# Reshaping a minibinder's interface with a DUF4279 protein

The starting design was an 81-residue minibinder modelled against a DUF4279 domain-containing protein from Janthinobacterium. All structures and changes in binding were computed, not measured at the bench.

Starting design: MYKRKENKKPVYIPDEKRKEINKKLQEMFDLVSDIIRKSDVPIRVKLDFSKEGTVEIKVTNLDDLDDVEIYIVKLGAPLLN

Target: MVKLSVHGDDPTLKSILEVLPTDPERQWRKGEAKGAAGRVHLDSGFEVVIAQASKAQVLPSRIRSYLTECRSRGVTFSMPRIVAELQLELNGDDTLDAPLDLTLADMQHLTEMGISLSLVTRCAEA

Structure prediction before any mutation:
Amino acid sequence: MVKLSVHGDDPTLKSILEVLPTDPERQWRKGEAKGAAGRVHLDSGFEVVIAQASKAQVLPSRIRSYLTECRSRGVTFSMPRIVAELQLELNGDDTLDAPLDLTLADMQHLTEMGISLSLVTRCAEA
Amino acid sequence: MYKRKENKKPVYIPDEKRKEINKKLQEMFDLVSDIIRKSDVPIRVKLDFSKEGTVEIKVTNLDDLDDVEIYIVKLGAPLLN
């Protein structure tokens, strides 16, 4: 699964959401309850699912399509009061056997838009 | 309407240098894949790209958030002006 996670300043996020190409799967506001009793969200945020489940070889094209659409709408995450992270959730030993074909152009686009890249794994039972 | 403090744009990079940098990126993703494959704990590998062409790779043990490793990769060219 690939998702874009954005959190930070609520007025800034609200403006981004008005032009975002895809409706977020999740969103929250600063101060809203966060699961367990007594916990609250420390800032506002949202998550967009870009690809639900896929082999690593299809992820670059899905990422590029989403970023191209964001760029065409003037969407950017390069603001000092928000953090944007592209998260690749990997499900074991088959996710990086195929090359993750992200290029210099992809890195330039992520950097221009203020997006960091994150890979999150579960421990494989070998 | 949000904009960056500076009007940064991707740097044009000639074909030969671009191929060299893409090879470094592939080597970097091979390193990341190796770290993931060898890990016996759940981890997060975060890549932060700078406009100067430096990649910071932060490996965090999700079972012990104080257990962090940092790697620096220099691509050899700026990403943005």
């Amino acid at each position: 699964m690939v998702k874009l996670s954005v959190h930070g300043d609520d007025p800034t996020l609200k403006s981004i959401l008005e032009v975002l190409p895809t409706d977020p799967e999740r969103q929250w506001r600063k101060g809203e309850a966060k699961g367990a009793a007594g916990r609250v969200h420390l800032d506002s945020g949202f998550e967009v699912v870009i690809a639900q489940a896929s082999k690593a070889q299809v992820l670059p094209s899905r990422i590029r399509s989403y970023l191209t659409e964001c760029r065409s709408r003037g969407v950017t995450f390069s603001m000092p009061r928000i953090v944007a992270e592209l998260q690749l959730e990997l499900n074991g030993d088959d996710t990086l056997d195929a090359p993750l074909d992200l290029t210099l152009a992809d890195m330039q686009h992520l950097t221009e838009m203020g997006i960091s890249l994150s890979l999150v794994t579960r421990c494989a039972e070998a | 309407m949000y904009k960056r403090k500076e009007n940064k744009k991707p740097v044009y990079i000639p074909d030969e240098k671009r191929k060299e940098i893409n090879k470094k990126l592939q080597e970097m993703f091979d390193l990341v894949s190796d770290i993931i494959r060898k890990s016996d704990v759940p981890i997060r590998v975060k890549l932060d790209f700078s406009k100067e062409g430096t990649v910071e790779i932060k490996v965090t043990n999700l079972d012990d958030l104080d257990d962090v490793e940092i790697y620096i990769v220099k691509l050899g060219a700026p990403l943005l002006n």

The binder's first strand paired with a target strand, with Ile43, Val45 and Leu47 making backbone hydrogen bonds to target Thr121, Leu119 and Leu117. Its first helix laid Ile21, Leu25, Phe29 and Ile36 across a leucine-rich surface. Loop residues near both ends of the chain, including Pro10, Val11, Leu79 and Leu80, met the target helix bearing Gln108, Thr111 and Glu112.

Each variant was built on, and compared with, the best design so far, called the working design. Residues belong to the binder unless identified as the target's.

## The terminal loops and the hydrophobic face

Changing lysine 5 to proline, lysine 8 to phenylalanine and isoleucine 72 to valine basically left predicted binding as it was. Pro5 gained a contact with target Thr76, and Arg37 a hydrogen bond to the backbone of target Leu96, but neither brought a clear benefit. Position 8 still only grazed target Glu112, and position 72 stayed off the interface. The starting design was retained.

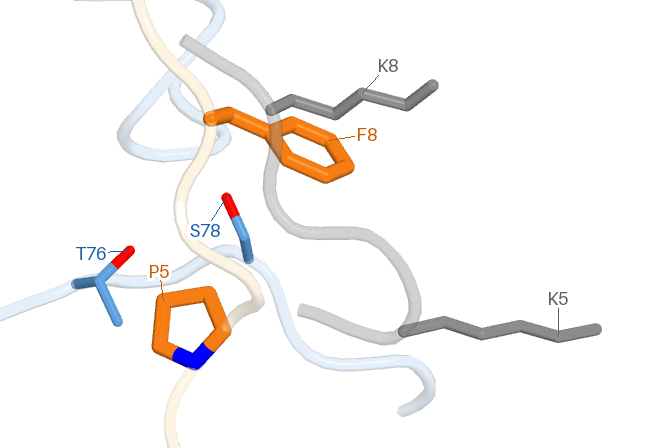
Lysine 5 to proline and lysine 8 to phenylalanine near target Thr76 and Ser78, with the old binder overlaid on the new pose, old side chains gray, new ones orange and target residues blue. Dashes in these pictures mark polar contacts in a single prediction; only those that persist from model to model count as bonds in the text.

Predicted affinity after arginine 4 to glutamate, asparagine 22 to aspartate and leucine 79 to glycine was reduced. Position 4 had no stable contact either way, and Asp22 preserved the hydrogen bond to the backbone of target Leu104. Gly79, however, lost leucine's hold on target Gln108 and Thr111, and Leu80 came away too. A flexible glycine probably loosened the whole tail.

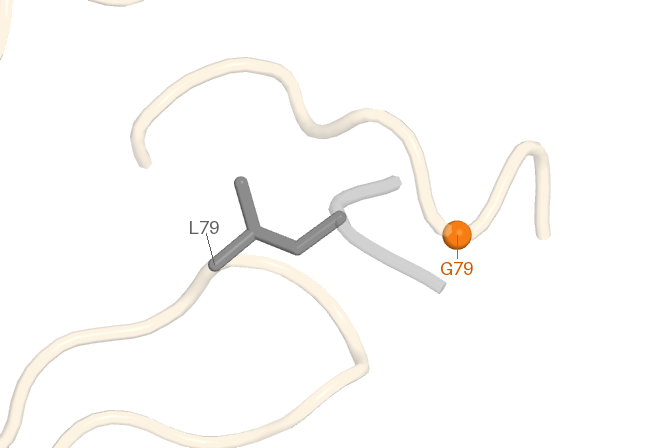
Leucine 79 to glycine, with the old binder overlaid on the new pose and no target residue near enough to draw.

The variant with lysine 3 to tyrosine, arginine 4 to glutamate and phenylalanine 49 to arginine came out behind in predicted affinity, and could not be placed reliably on the target. Of the replaced residues, only Phe49 had made steady contacts, against target Met107 and Leu117. Putting a charge into that nonpolar patch was the likeliest problem.

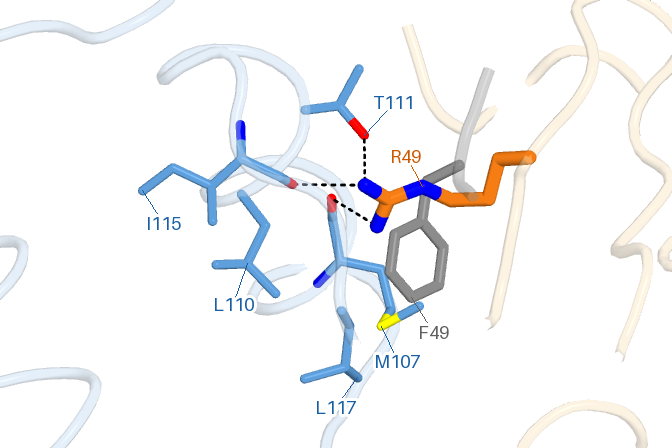
Phenylalanine 49 to arginine among target Met107, Leu110, Thr111, Ile115 and Leu117.

Substituting leucine 80 to histidine, on its own, weakened predicted binding. Leu80 had rested against target Thr111 and Glu112, and without it the binder's placement became uncertain. A polar ring was apparently a poor replacement for the aliphatic side chain, even beside polar target residues.

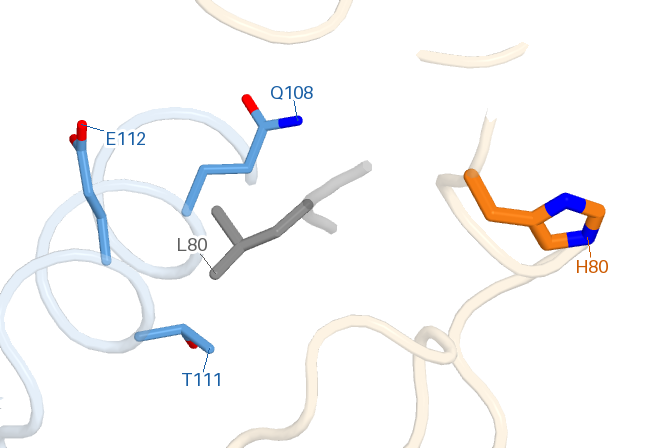
Leucine 80 to histidine, overlaid on the earlier pose beside target Gln108, Thr111 and Glu112.

After valine 11 to leucine, leucine 25 to tyrosine and leucine 80 to arginine, computed affinity fell, and no dependable complex emerged. Val11 had bonded to target Gln108 through its backbone, which leucine could also do. More plausibly, tyrosine crowded Leu25's place against target Thr103, Leu104 and Met107, or the loss of Leu80 told again.

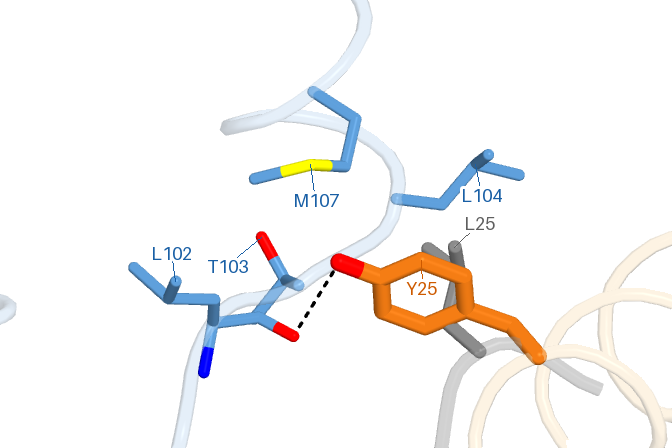
Leucine 25 to tyrosine beside target Leu102, Thr103, Leu104 and Met107.

A variant combining leucine 25 to phenylalanine, proline 42 to asparagine and phenylalanine 49 to aspartate finished far behind in modelled affinity, with no trustworthy placement. Pro42 had only brushed target Thr121 and Cys123, whereas the other two sat on hydrophobic surface. Burying a carboxylate at position 49 would be costly, though extra bulk at 25 may have contributed.

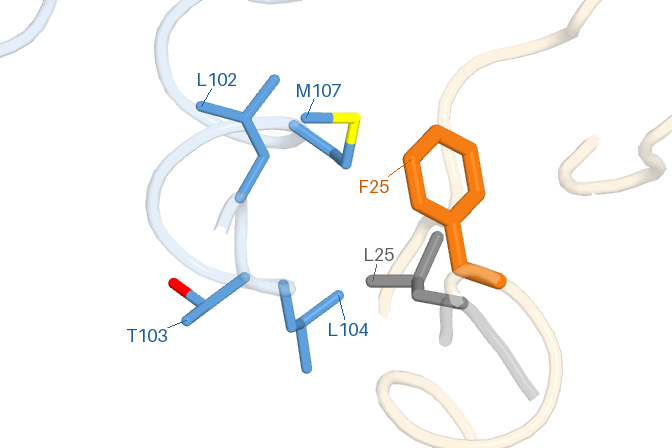
Leucine 25 to phenylalanine, overlaid on the earlier pose near target Leu102, Thr103, Leu104 and Met107.

The single substitution of leucine 79 to histidine lowered predicted binding and left the docking unresolved. Leu79 had offered a backbone hydrogen bond to target Gln108 and packing against target Gln108 and Thr111. Because histidine has the same backbone, the loss suggested that the leucine side chain itself mattered.

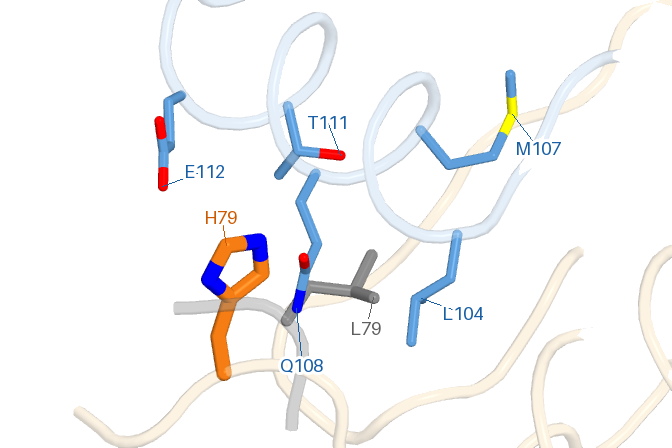
Leucine 79 to histidine near target Leu104, Met107, Gln108, Thr111 and Glu112.

Expected affinity after isoleucine 36 to asparagine, valine 41 to phenylalanine and leucine 80 to serine was sharply reduced, and the binder found no convincing position. Ile36 had covered target Leu96, Leu119 and Thr121, while Val41 scarcely reached target Cys123. Polar residues at 36 and 80 probably removed two separate nonpolar supports. The starting design remained the working design.

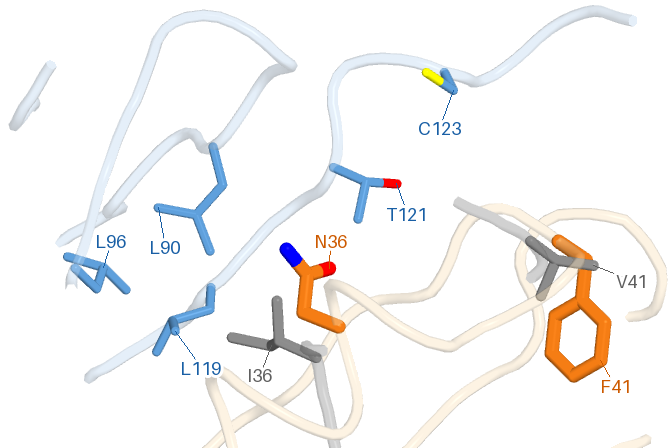
Isoleucine 36 to asparagine and valine 41 to phenylalanine near target Leu90, Leu96, Leu119, Thr121 and Cys123.

## The first helix and the paired strand

The asparagine 22 to glutamate variant came out ahead in predicted affinity and became the working design. Asn22 had hydrogen-bonded to the backbone of target Leu104; Glu22 lay against that residue, and later models showed the hydrogen bond as well. Leu25 gave up its contact with target Thr103. Glutamate's longer reach may have helped, and its charge suits the start of a helix, where target Leu104 sat.

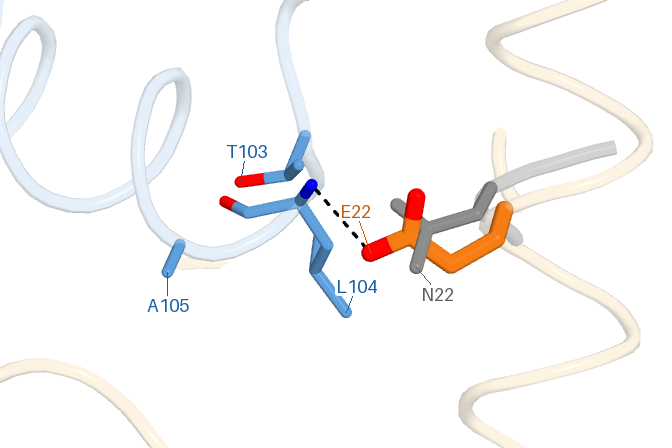
Asparagine 22 to glutamate beside target Thr103, Leu104 and Ala105.

Changing aspartate 48 to methionine made essentially no difference to predicted binding and was not kept. Either side chain merely skimmed target Ser116, so the added hydrophobic surface seemingly had little to cover. A salt bridge appeared between Lys46 and target Glu85 without evident benefit.

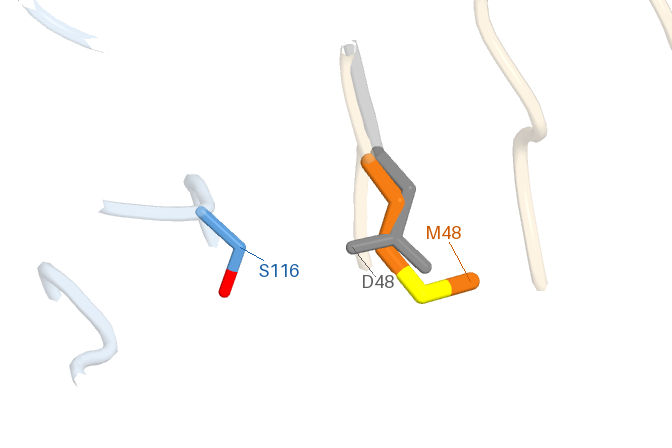
Aspartate 48 to methionine beside target Ser116.

Computed affinity after arginine 4 to proline, lysine 5 to proline and valine 11 to alanine was about the same, so the working design stood. Positions 4 and 5 made no lasting contact before or after. Ala11 kept the hydrogen bond to target Gln108, illustrating how a backbone interaction can survive a smaller side chain.

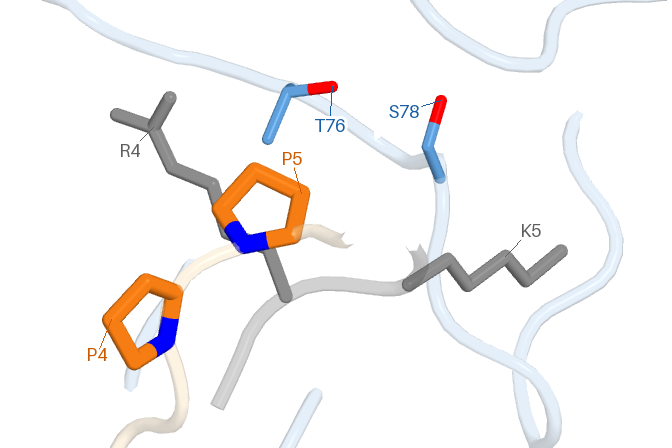
Arginine 4 to proline and lysine 5 to proline near target Thr76 and Ser78, with the old binder overlaid on the new pose.

With valine 11 to alanine, aspartate 30 to lysine and leucine 47 to phenylalanine, modelled affinity moved ahead, and all three were carried forward. Phe47 retained the backbone pairing with target Leu117 and added packing against target Leu117 and Leu119, while Lys46 settled onto target Ser118. Ala11 kept its hydrogen bond, and position 30 stayed at the fringe of target Pro99. The ring offered the most visible explanation, although its effect was not isolated.

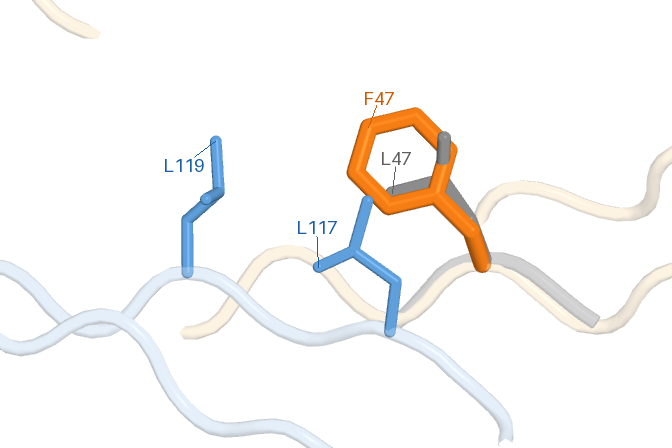
Leucine 47 to phenylalanine against target Leu117 and Leu119.

Together, lysine 30 to tyrosine, lysine 46 to methionine and lysine 51 to isoleucine reduced predicted binding. Met46 made only glancing contact where lysine had leaned on target Ser118, and it could not pair by charge with nearby target Glu85. Positions 30 and 51 remained peripheral. Ile36 also lost its packing against target Leu96, and Ile43 against target Thr121, suggesting that this end of the interface had loosened.

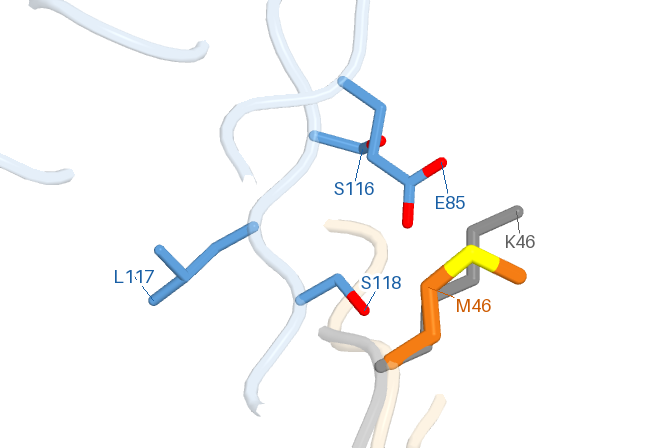
Lysine 46 to methionine near target Glu85, Ser116, Leu117 and Ser118.

Predicted affinity after glutamate 6 to threonine, glutamate 22 to isoleucine and phenylalanine 47 to tryptophan dropped steeply. Position 6 stayed clear of the target, but Ile22 lost both the hydrogen bond and the packing at target Leu104. Trp47 kept the strand pairing and additionally reached target Leu100 and Ser118, yet Ile13 left target Leu104 and Phe29 left target Leu102. The missing glutamate, the larger ring or both may have unseated the binder's helix.

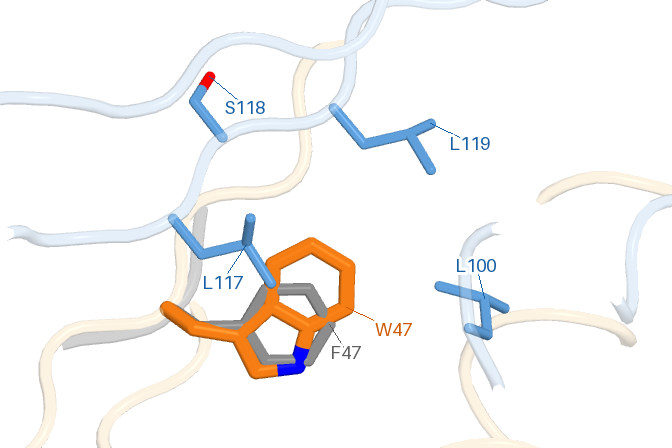
Phenylalanine 47 to tryptophan among target Leu100, Leu117, Ser118 and Leu119.

The variant carrying lysine 8 to methionine, leucine 25 to isoleucine and serine 33 to alanine surpassed the working design in predicted affinity and replaced it. Ala33 traded serine's hydrogen bond to the backbone of target Leu96 for packing against that residue. Ile25 still met target Leu104 and Met107, and position 8 remained marginal. Met28 now reached target Met107, and Phe49 target Thr111, suggesting a closer overall fit that could not be credited to any one substitution.

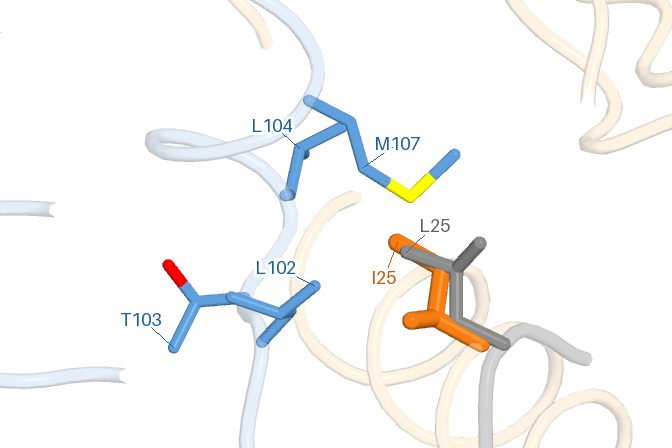
Leucine 25 to isoleucine beside target Leu102, Thr103, Leu104 and Met107.

## The C-terminal loop and the interface margins

Changing arginine 37 to leucine, leucine 75 to valine and leucine 79 to tyrosine greatly weakened predicted binding, leaving the arrangement of the complex in doubt. Arg37 and Leu75 had made only faint contact with target Thr95 and Met107, respectively. Losing Leu79 from beside target Gln108 was the likeliest cause, given the earlier histidine result.

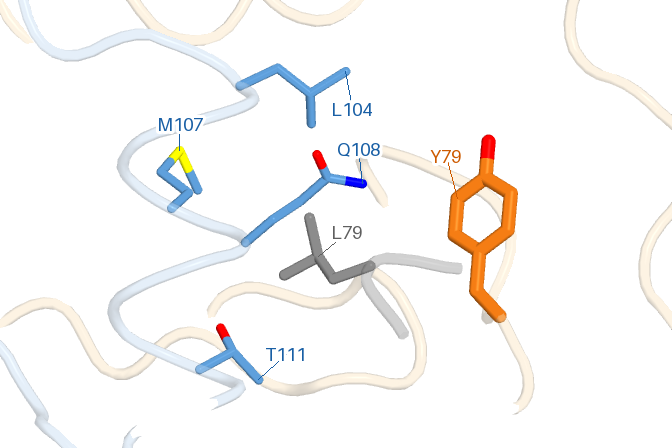
Leucine 79 to tyrosine, overlaid on the earlier pose near target Leu104, Met107, Gln108 and Thr111.

Modelled affinity after methionine 28 to phenylalanine, lysine 46 to tyrosine and leucine 79 to asparagine was much lower. The original residues had touched target Met107, Ser118 and Gln108, respectively, so helix, strand and tail were all disturbed at once. Position 79 was again suspect, but there was no reliable structure from which to apportion the loss.

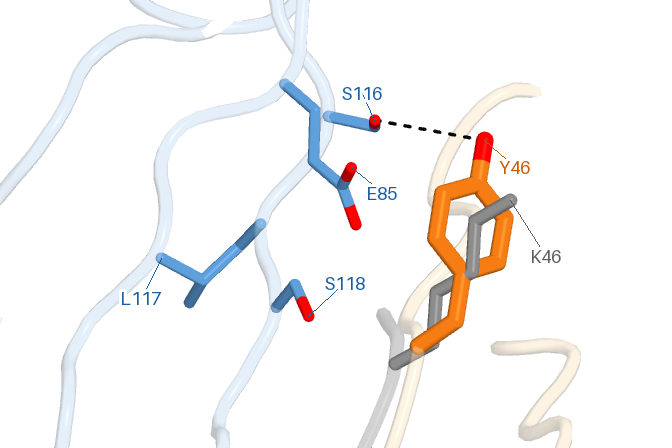
Lysine 46 to tyrosine near target Glu85, Ser116, Leu117 and Ser118.

A variant with isoleucine 25 to leucine, proline 42 to serine and phenylalanine 47 to leucine came out about even in predicted affinity and was not adopted. Position 25 kept its partners, while Leu47 held the strand pairing but lost the ring's packing. Ser42 added a hydrogen bond to the backbone of target Cys123, and, amid other gains and losses, Val32 and Ile36 moved onto target Leu119. These shifts may have offset the two reversions; neither Ile25 nor Phe47 appeared indispensable.

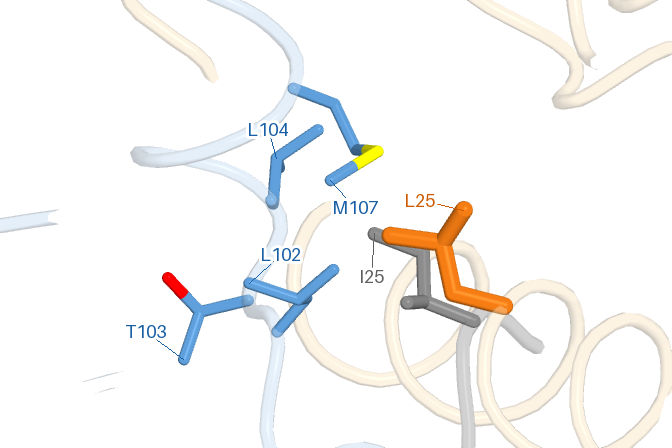
Isoleucine 25 to leucine beside target Leu102, Thr103, Leu104 and Met107.

Substituting glutamate 22 to arginine, leucine 62 to serine and leucine 80 to tyrosine cut predicted binding severely. Arg22 lost glutamate's contacts with target Thr103 and Leu104, consistent with a positive charge being ill suited to the start of a helix. Ser62 gave up slight contact with target Val120 and Thr121. Tyr80 kept leucine's partners and hydrogen-bonded to the backbone of target Gln108, but Pro10 and Ala11 lost their hold on the target, perhaps displaced by the ring.

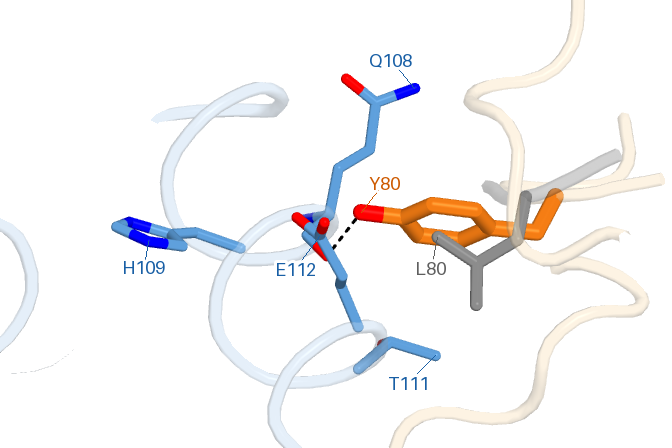
Leucine 80 to tyrosine beside target Gln108, His109, Thr111 and Glu112.

## The whole interface

The best design carried lysine 8 to methionine, valine 11 to alanine, asparagine 22 to glutamate, leucine 25 to isoleucine, aspartate 30 to lysine, serine 33 to alanine and leucine 47 to phenylalanine. Its interface was modelled with confidence, and its predicted binding was far better than the starting design's.

Final design: MYKRKENMKPAYIPDEKRKEIEKKIQEMFKLVADIIRKSDVPIRVKFDFSKEGTVEIKVTNLDDLDDVEIYIVKLGAPLLN

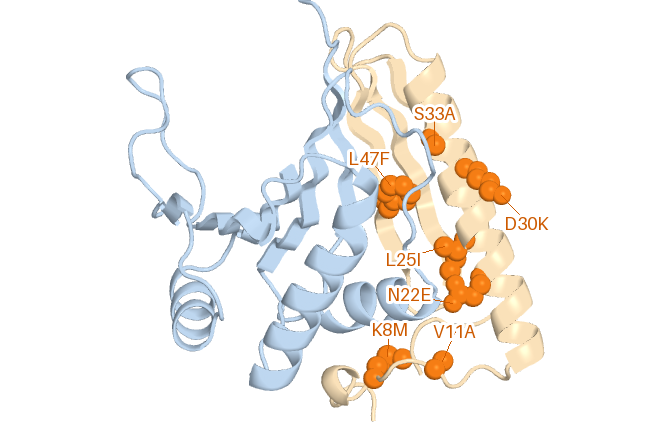
The final complex, with the target pale blue, the binder pale orange and side chains that differ from the start as orange spheres.

The predictions favored a binder that paired its backbone at positions 43, 45 and 47 with the target's strand and covered the adjacent surface with nonpolar side chains. That meant isoleucine or leucine at 25, phenylalanine at 29 and 49, isoleucine at 36, and phenylalanine or, in a suitable setting, leucine at 47. A small alanine at 33 and lysine at 46 also fitted, though all these preferences were inferred from contacts or combined substitutions.

The firmest lessons came from single substitutions: the predictions favored glutamate at 22, beside target Leu104, and leucines at 79 and 80, against target Gln108, Thr111 and Glu112. Every variant that replaced either leucine fared worse. Other changes to avoid, on the weaker evidence of combinations, were a charge at 49, a polar residue at 36, an aromatic ring at 25, tryptophan at 47, and isoleucine or arginine at 22.